Changing a minibinder for a peptidyl-prolyl cis-trans isomerase

The surface this binder covers on its target, a peptidyl-prolyl cis-trans isomerase, has two main parts: an exposed strand edge flanked by hydrophobic side chains, and a pocket lined with aromatic and aliphatic residues. The 67-residue minibinder starts with its first strand paired along that edge and its C-terminal tail in the pocket.

Target sequence: MTIAAGNQVSVHYTGTFEDGEVFDSSREREPLTFEVGAGQMIPGFDQAVVGMAEGDTKKFTLSPDEAYGPRNEELLIDIPNANFPEDMKLEVGMMLQLTNQEGQPVPATVAEINEESVKMDVNHPMAGKTLNFDIEIVEVK

Starting binder: QRLLDGLIRRIRVLRPYDDEDDEELARSLPTYLIDENGRVVESRPATKEEAREAREFLRRYFSPYAR

In silico complex, binder last:
């Protein structure tokens, strides 16, 4: 049985950035299960499984347009150093969860540390990224 | 437009890719609670439940789910 739109599929995946760093993997947990063609997955991932069968493996690369789109420079914001706890040691690349007054959490990555402020990137962590995937089809229904 | 225009009430350090057995490391990562005036009112390690919540939060952003 080969995968087509409307099938339920379970896959294991490993995702890496262009530099080879792993950003996520299902291989140490339950496989990812989704309906093909239902808009549940980013478009490049959804299309990559079409025509595969149980036990098949595939490596593929997604451009930002096939995944999470471009970065938005307006989502790079400056936060004064005074807004961070004094005992917090910030490093470029450190990821924080910032929760606002309304209880809404967002991920933010330290982009630049200056003498009086920190530039925080509140884009989706995957925005603007080329993504490499290595998948295995576990089950097709 | 700006999710951070309002007052920040909590800051939690995240680890973008986390092993399932890093509970002790997750407990060492700080959580900072911040009042209406921007002052830290609590600074402590994450609880076991907070570490699990942080891992689930990151999965929303690093899994291939559409956004």
């Amino acid at each position: 049985m080969t995968i087509a739109a409307g099938n339920q599929v379970s896959v294991h995946y490993t995702g890496t950035f262009e530099d080879g760093e792993v950003f996520d993997s299902s291989r140490e947990r339950e496989p990812l299960t989704f309906e093909v063609g239902a808009g549940q997955m980013i478009p490049g991932f959804d299309q990559a499984v079409v025509g595969m069968a149980e036990g098949d493996t595939k490596k593929f690369t997604l451009s930002p347009d096939e995944a999470y789109g471009p970065r938005n420079e307006e989502l790079l914001i400056d936060i004064p150093n005074a807004n961070f706890p004094e005992d917090m040691k910030l490093e470029v690349g450190m990821m924080l969860q910032l929760t606002n007054q309304e209880g809404q959490p967002v991920p933010a990555t330290v982009a630049e540390i200056n003498e009086e402020s920190v530039k925080m990137d509140v884009n989706h962590p995957m925005a603007g990224k080329t993504l490499n995937f290595d998948i295995e089809i576990v089950e097709v229904k | 437009q700006r999710l951070l225009d309002g007052l920040i009430r909590r800051i939690r350090v995240l680890r973008p890719y986390d092993d399932e057995d890093d509970e002790e490391l997750a407990r060492s990562l700080p959580t900072y609670l911040i009042d209406e005036n921007g002052r830290v009112v609590e600074s402590r390690p994450a609880t076991k439940e907070e570490a699990r919540e942080a891992r689930e939060f990151l999965r929303r952003y690093f899994s291939p789910y559409a956004r």

All structures and effects on binding described here are computed, and none is measured in a laboratory. Each trial changes the parent sequence, meaning the best binder so far, and is compared with it.

The first trial is R9F. In the binder's first strand, R9 makes a backbone hydrogen bond with target T99 and rests against N100 and Q101. Predicted affinity is essentially unchanged, and the parent sequence stays. Phenylalanine keeps those contacts, suggesting that they do not require arginine's charge.

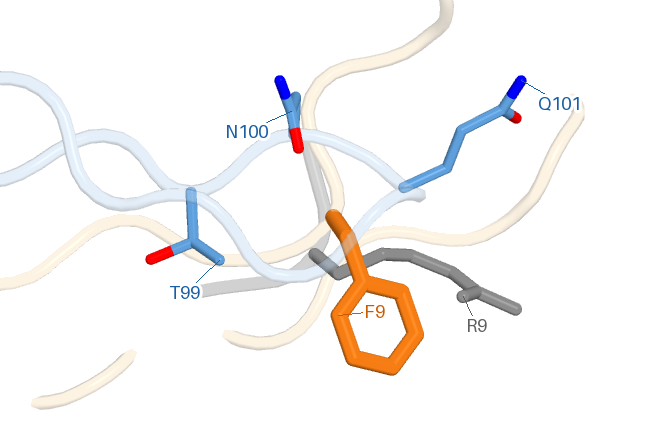
R9F beside target T99, N100 and Q101, with the old side chain gray, the new one orange and target residues blue. The close-ups each come from a single predicted structure, whose polar contacts are dashed; some don't hold up in repeat predictions, and the text doesn't count them.

Next comes L14D+S43G. Just past the first strand, L14 bonds to the backbone of target M95 and lies against M95, L96 and Q97, while S43, in the third strand, grazes target D87. The pair is predicted to bind far worse. No reliable pose emerges. A carboxylate may be costly against this largely nonpolar patch, though glycine could also loosen its strand.

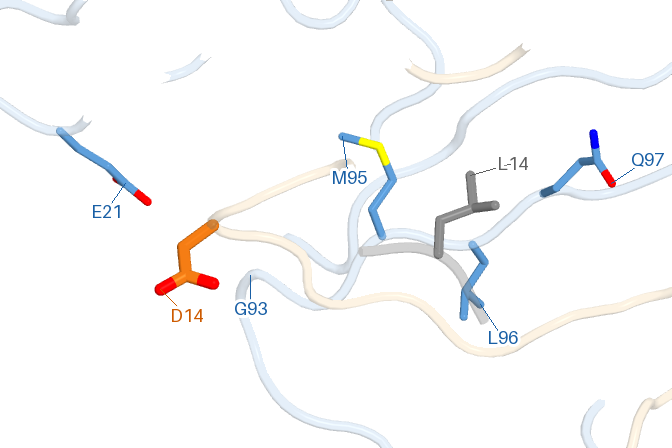
L14D laid onto the parent's pose, near target M95, L96 and Q97.

I11L+Y61P alters first-strand I11, which sits among target F84, M88, L96 and L98, and second-helix Y61, which meets target P107, H124 and P125. Predicted affinity decreases sharply, and the binder's placement becomes uncertain. Proline removes an aromatic ring and can disrupt a helix, but leucine's different branching may also contribute.

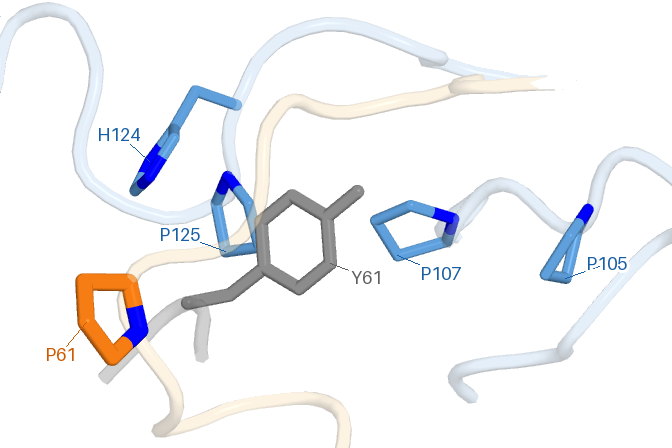
Y61P laid onto the parent's pose, near target P107, H124 and P125.

L14S+Y61W replaces the leucine beside target M95 to Q97 and the tyrosine beside target P107, H124 and P125. This is computed to be strongly unfavorable. With no dependable model of the complex, lost nonpolar surface at 14 and crowding at 61 are both plausible causes.

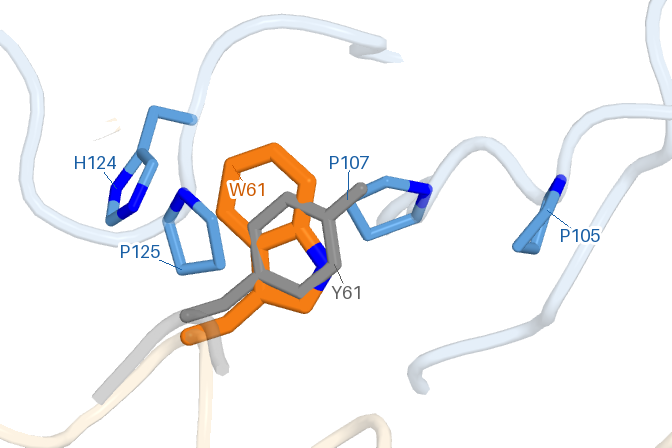
Y61W with target P105, P107, H124 and P125.

In Y17R+S43P, the loop tyrosine being replaced lies along target V22, F23 and D24, and the serine skims target D87. The variant is predicted to bind worse. Its contacts are unresolved, so the cost could come from losing the ring or from putting proline in a strand.

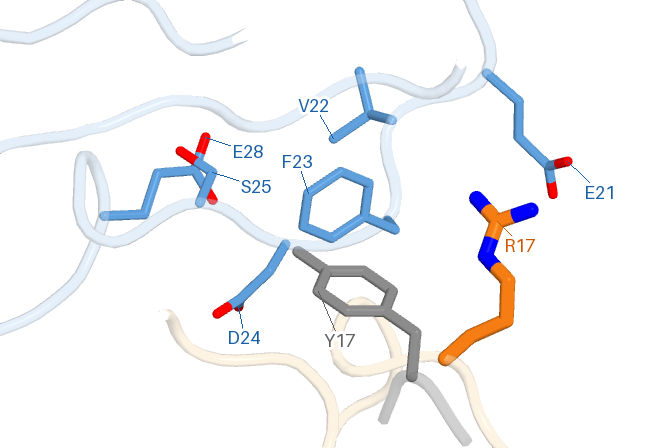
Y17R near target V22, F23 and D24.

L14W changes only the leucine facing target M95, L96 and Q97. Predicted affinity decreases, and no clear binding arrangement appears. Hydrophobicity alone seems insufficient here, perhaps because tryptophan is too bulky.

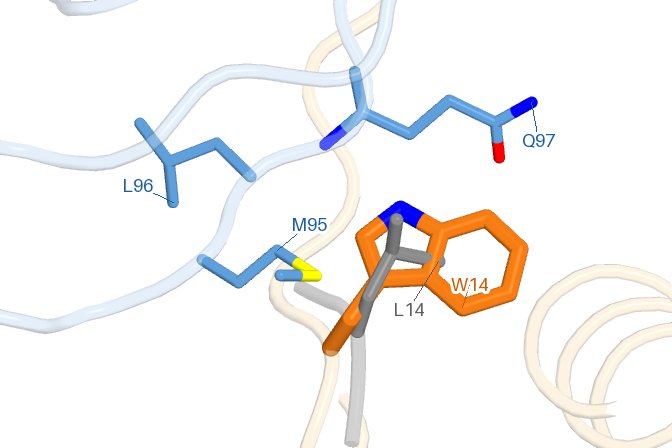
L14W with target M95, L96 and Q97.

R10L removes a first-strand arginine whose side chain hydrogen bonds to target Q97 and T99. The change is computed to be about neutral and is not kept. Leucine loses those bonds but preserves the backbone bond to T99, so strand pairing may matter more than this side chain.

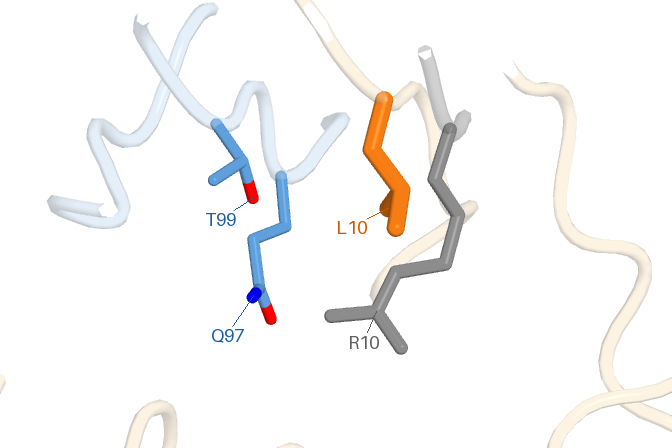
R10L beside target Q97 and T99.

L14R puts a long, positively charged side chain where leucine meets target M95, L96 and Q97. Predicted affinity decreases steeply. The binder cannot be placed with confidence, but a charged group is probably a poor partner for the methionine and leucine there.

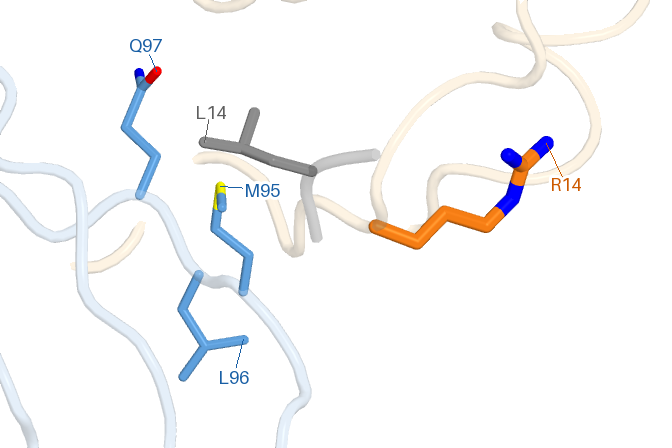
L14R with target M95, L96 and Q97.

L7P+L14I changes loop residue L7, which bonds to the backbone of target Q101, along with the leucine on target M95 to Q97. The pair is predicted to bind better and becomes the parent sequence. P7 keeps the backbone bond and now also presses against Q101, while I14 retains leucine's contacts. Proline may stiffen the loop, and isoleucine may favor an extended backbone, though this trial cannot divide the credit.

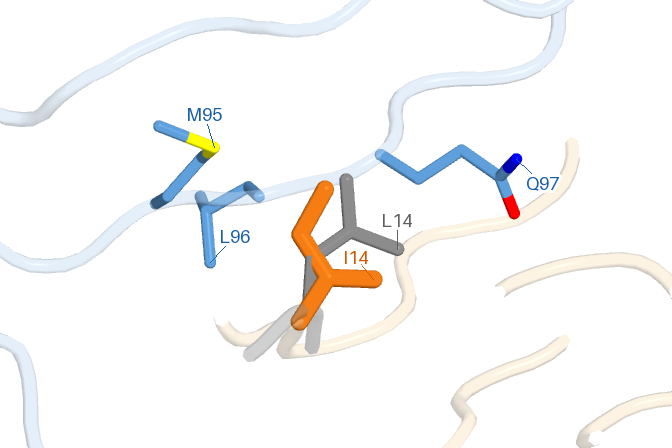
L14I with target M95, L96 and Q97.

L4Y+Y17K involves two loop residues: L4, which in this parent touches target V106, and Y17, on target V22 to D24. The combination is computed to be highly unfavorable. Y4 reaches target I77, L98 and N100 as well as V106, but K17 finds no lasting partner, and hydrogen bonds from binder P7 to target Q101 and binder R10 to target T99 disappear. The new ring may disturb the strand pairing, the old ring may be missed, or both.

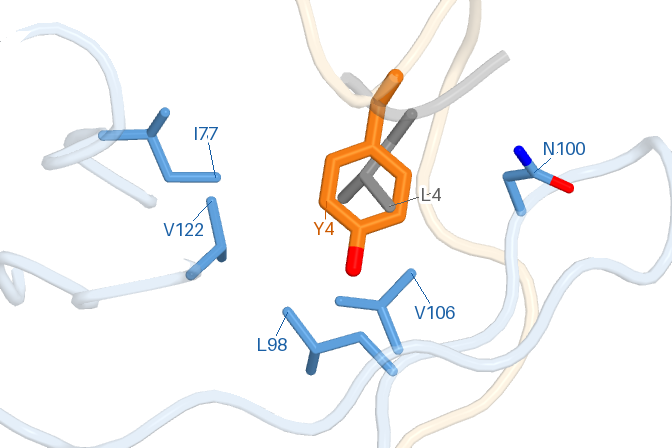
L4Y among target I77, L98, N100 and V106.

Y32H+S63F replaces second-strand Y32, which covers target P85 and M88, and tail residue S63, whose backbone hydrogen bonds to target D24 and Y68. The result is predicted to bind much worse. H32 touches only P85, and F63 trades those bonds for contact with target F23 and M126. Either reduced hydrophobic cover or lost polar anchoring at the pocket could be responsible.

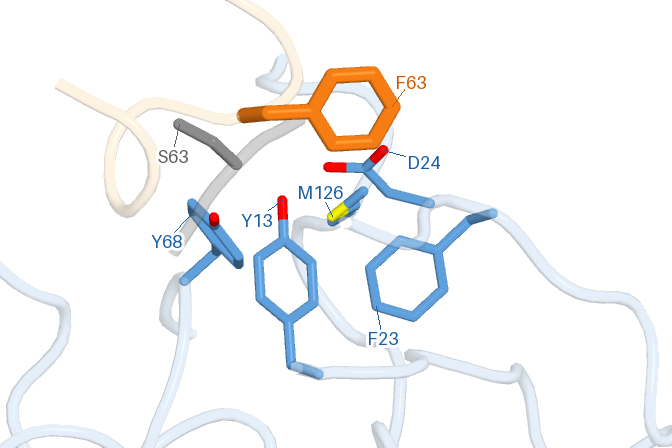
S63F among target F23, D24, Y68 and M126.

I14Q+Y61H revisits the isoleucine on target M95 to Q97 and the tyrosine on target P107, H124 and P125. There is a large decrease in predicted affinity, with no trustworthy pose. Glutamine is polar and histidine is smaller than tyrosine, so both may weaken nonpolar packing.

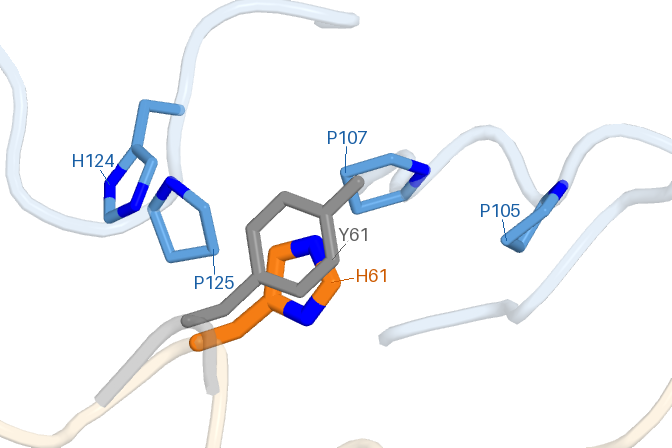
Y61H with target P105, P107, H124 and P125.

I14T+F62R changes that same isoleucine together with second-helix F62, which nestles among target F23, M95, P125 and M126. The pair is computed to be very unfavorable, and its binding geometry is unclear. Arginine would probably be hard to bury in that oily cluster, and threonine also offers less nonpolar surface at 14.

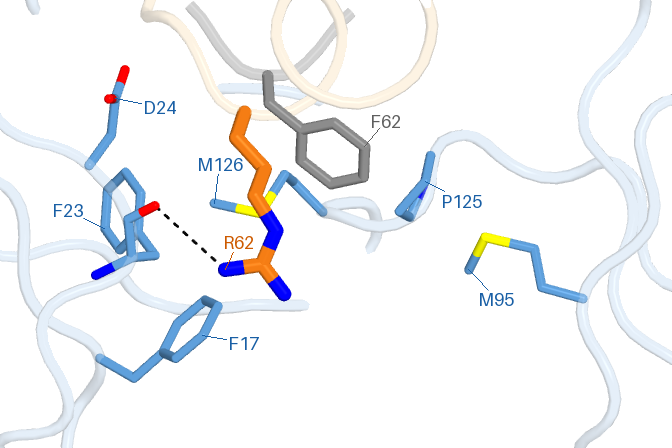
F62R among target F23, M95, P125 and M126.

L4M+R67W alters both ends of the binder, where L4 touches target V106 and R67 brushes target Y68 and H124. Predicted affinity decreases. M4 adds target L98, and W67 settles against Y68 and H124, so the contacts do not explain the decline.

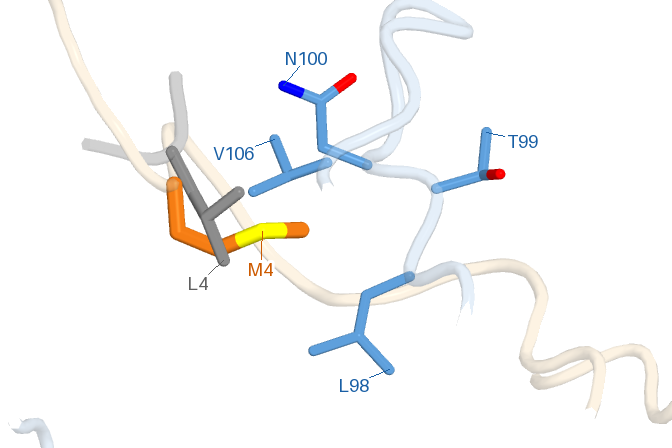
L4M near target L98 and V106.

R9H+A66V combines the strand position beside target T99 to Q101 with tail residue A66, which bonds to the backbone of target Q40 and touches M41. This variant is predicted to bind worse. H9 keeps arginine's contacts, and V66 adds packing against target Q40 and I42. Valine might strain the tail, but the contacts show no clear cause.

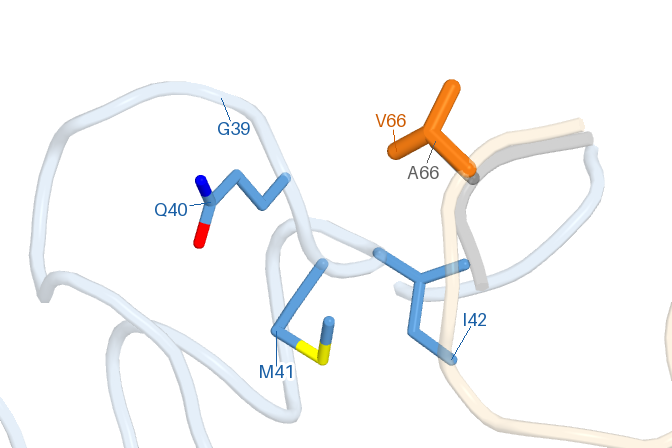
A66V beside target Q40, M41 and I42.

D18Y replaces a loop aspartate that has no consistent contact with the target. Predicted affinity increases, and the change joins the parent sequence. The tyrosine has no steady partner either, but binder P16 gains contact with target F23, and binder R67 with target Y68. The effect is probably indirect, through a reshaped loop or the removal of negative charge near an acidic stretch of the target.

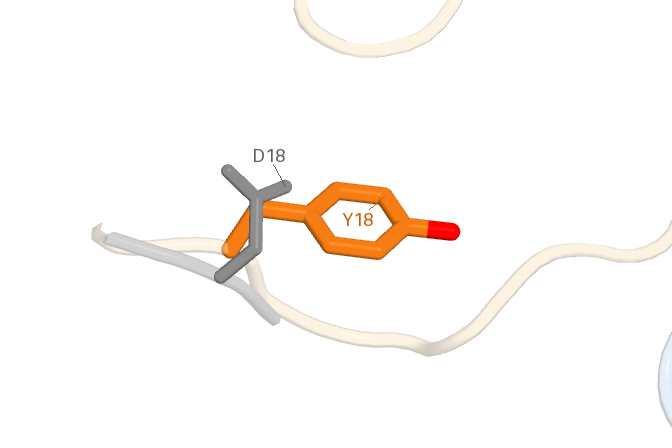
D18Y, with no target residue close enough to be drawn.

Y32L exchanges the ring covering target P85 and M88 for a smaller, branched side chain. It is computed to be strongly unfavorable, leaving the binder without a well-defined placement. Together with the earlier histidine variant, this suggests that the patch needs a ring as broad as tyrosine's.

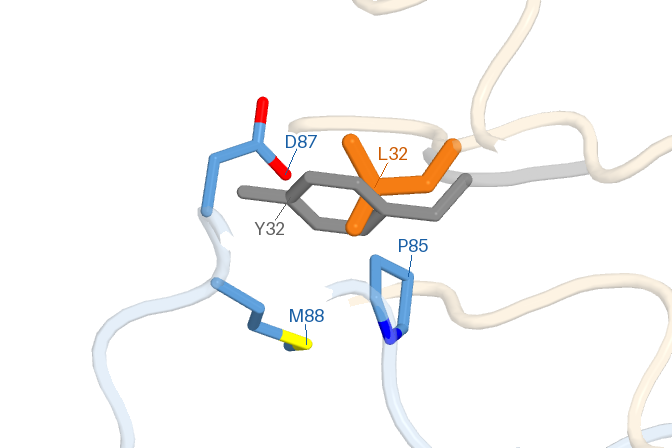
Y32L near target P85, D87 and M88.

P7Q replaces the proline that both bonds to and leans on target Q101. The variant is predicted to bind worse. Glutamine keeps the backbone bond but loses the packing, resembling the original leucine, which supports a contribution from proline's shape or rigidity.

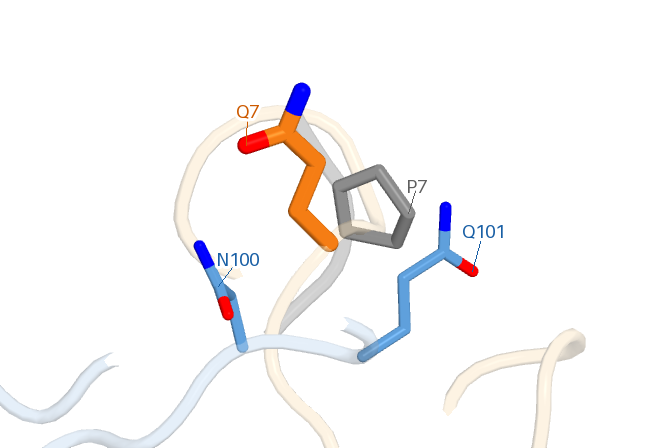
P7Q beside target N100 and Q101.

The best design overall carries L7P+L14I+D18Y. It has a confidently modelled interface and is predicted to bind far better than the starting binder.

Final sequence: QRLLDGPIRRIRVIRPYYDEDDEELARSLPTYLIDENGRVVESRPATKEEAREAREFLRRYFSPYAR

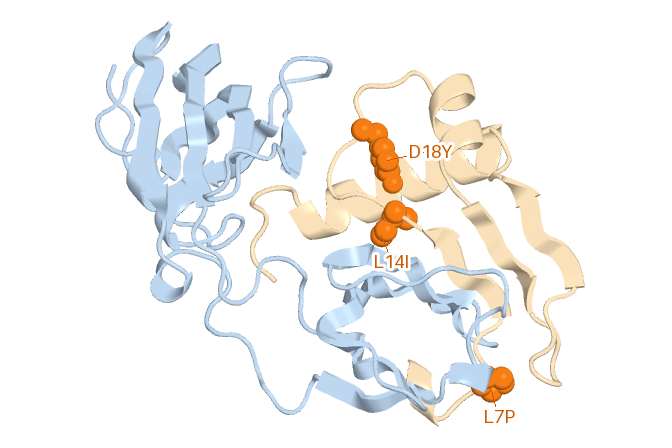
The final complex, with the target pale blue, the binder pale orange and the side chains changed by L7P+L14I+D18Y as orange spheres.

The predictions favor a binder that pairs its backbone with target M95, Q97, T99 and Q101. Along that edge they prefer proline at binder position 7 and a medium-sized aliphatic residue at 14, where tryptophan and arginine are each unfavorable alone. Binder positions 9 and 10 accept phenylalanine and leucine, respectively, and Y32 supplies the broad ring preferred over target P85 and M88. At binder position 18, tyrosine is favored over aspartate despite making no steady contact.

The rest of the modelled interface rests on the binder's aliphatic I11 and aromatic Y17, F57, Y61 and F62, with small, polar S63 hydrogen bonding at the pocket and P64 filling it. The evidence here is weaker, since these residues are changed only in pairs or not at all. On balance, the predictions favor keeping charged and polar side chains off the hydrophobic patches, and avoiding bulk added merely to touch more of the target.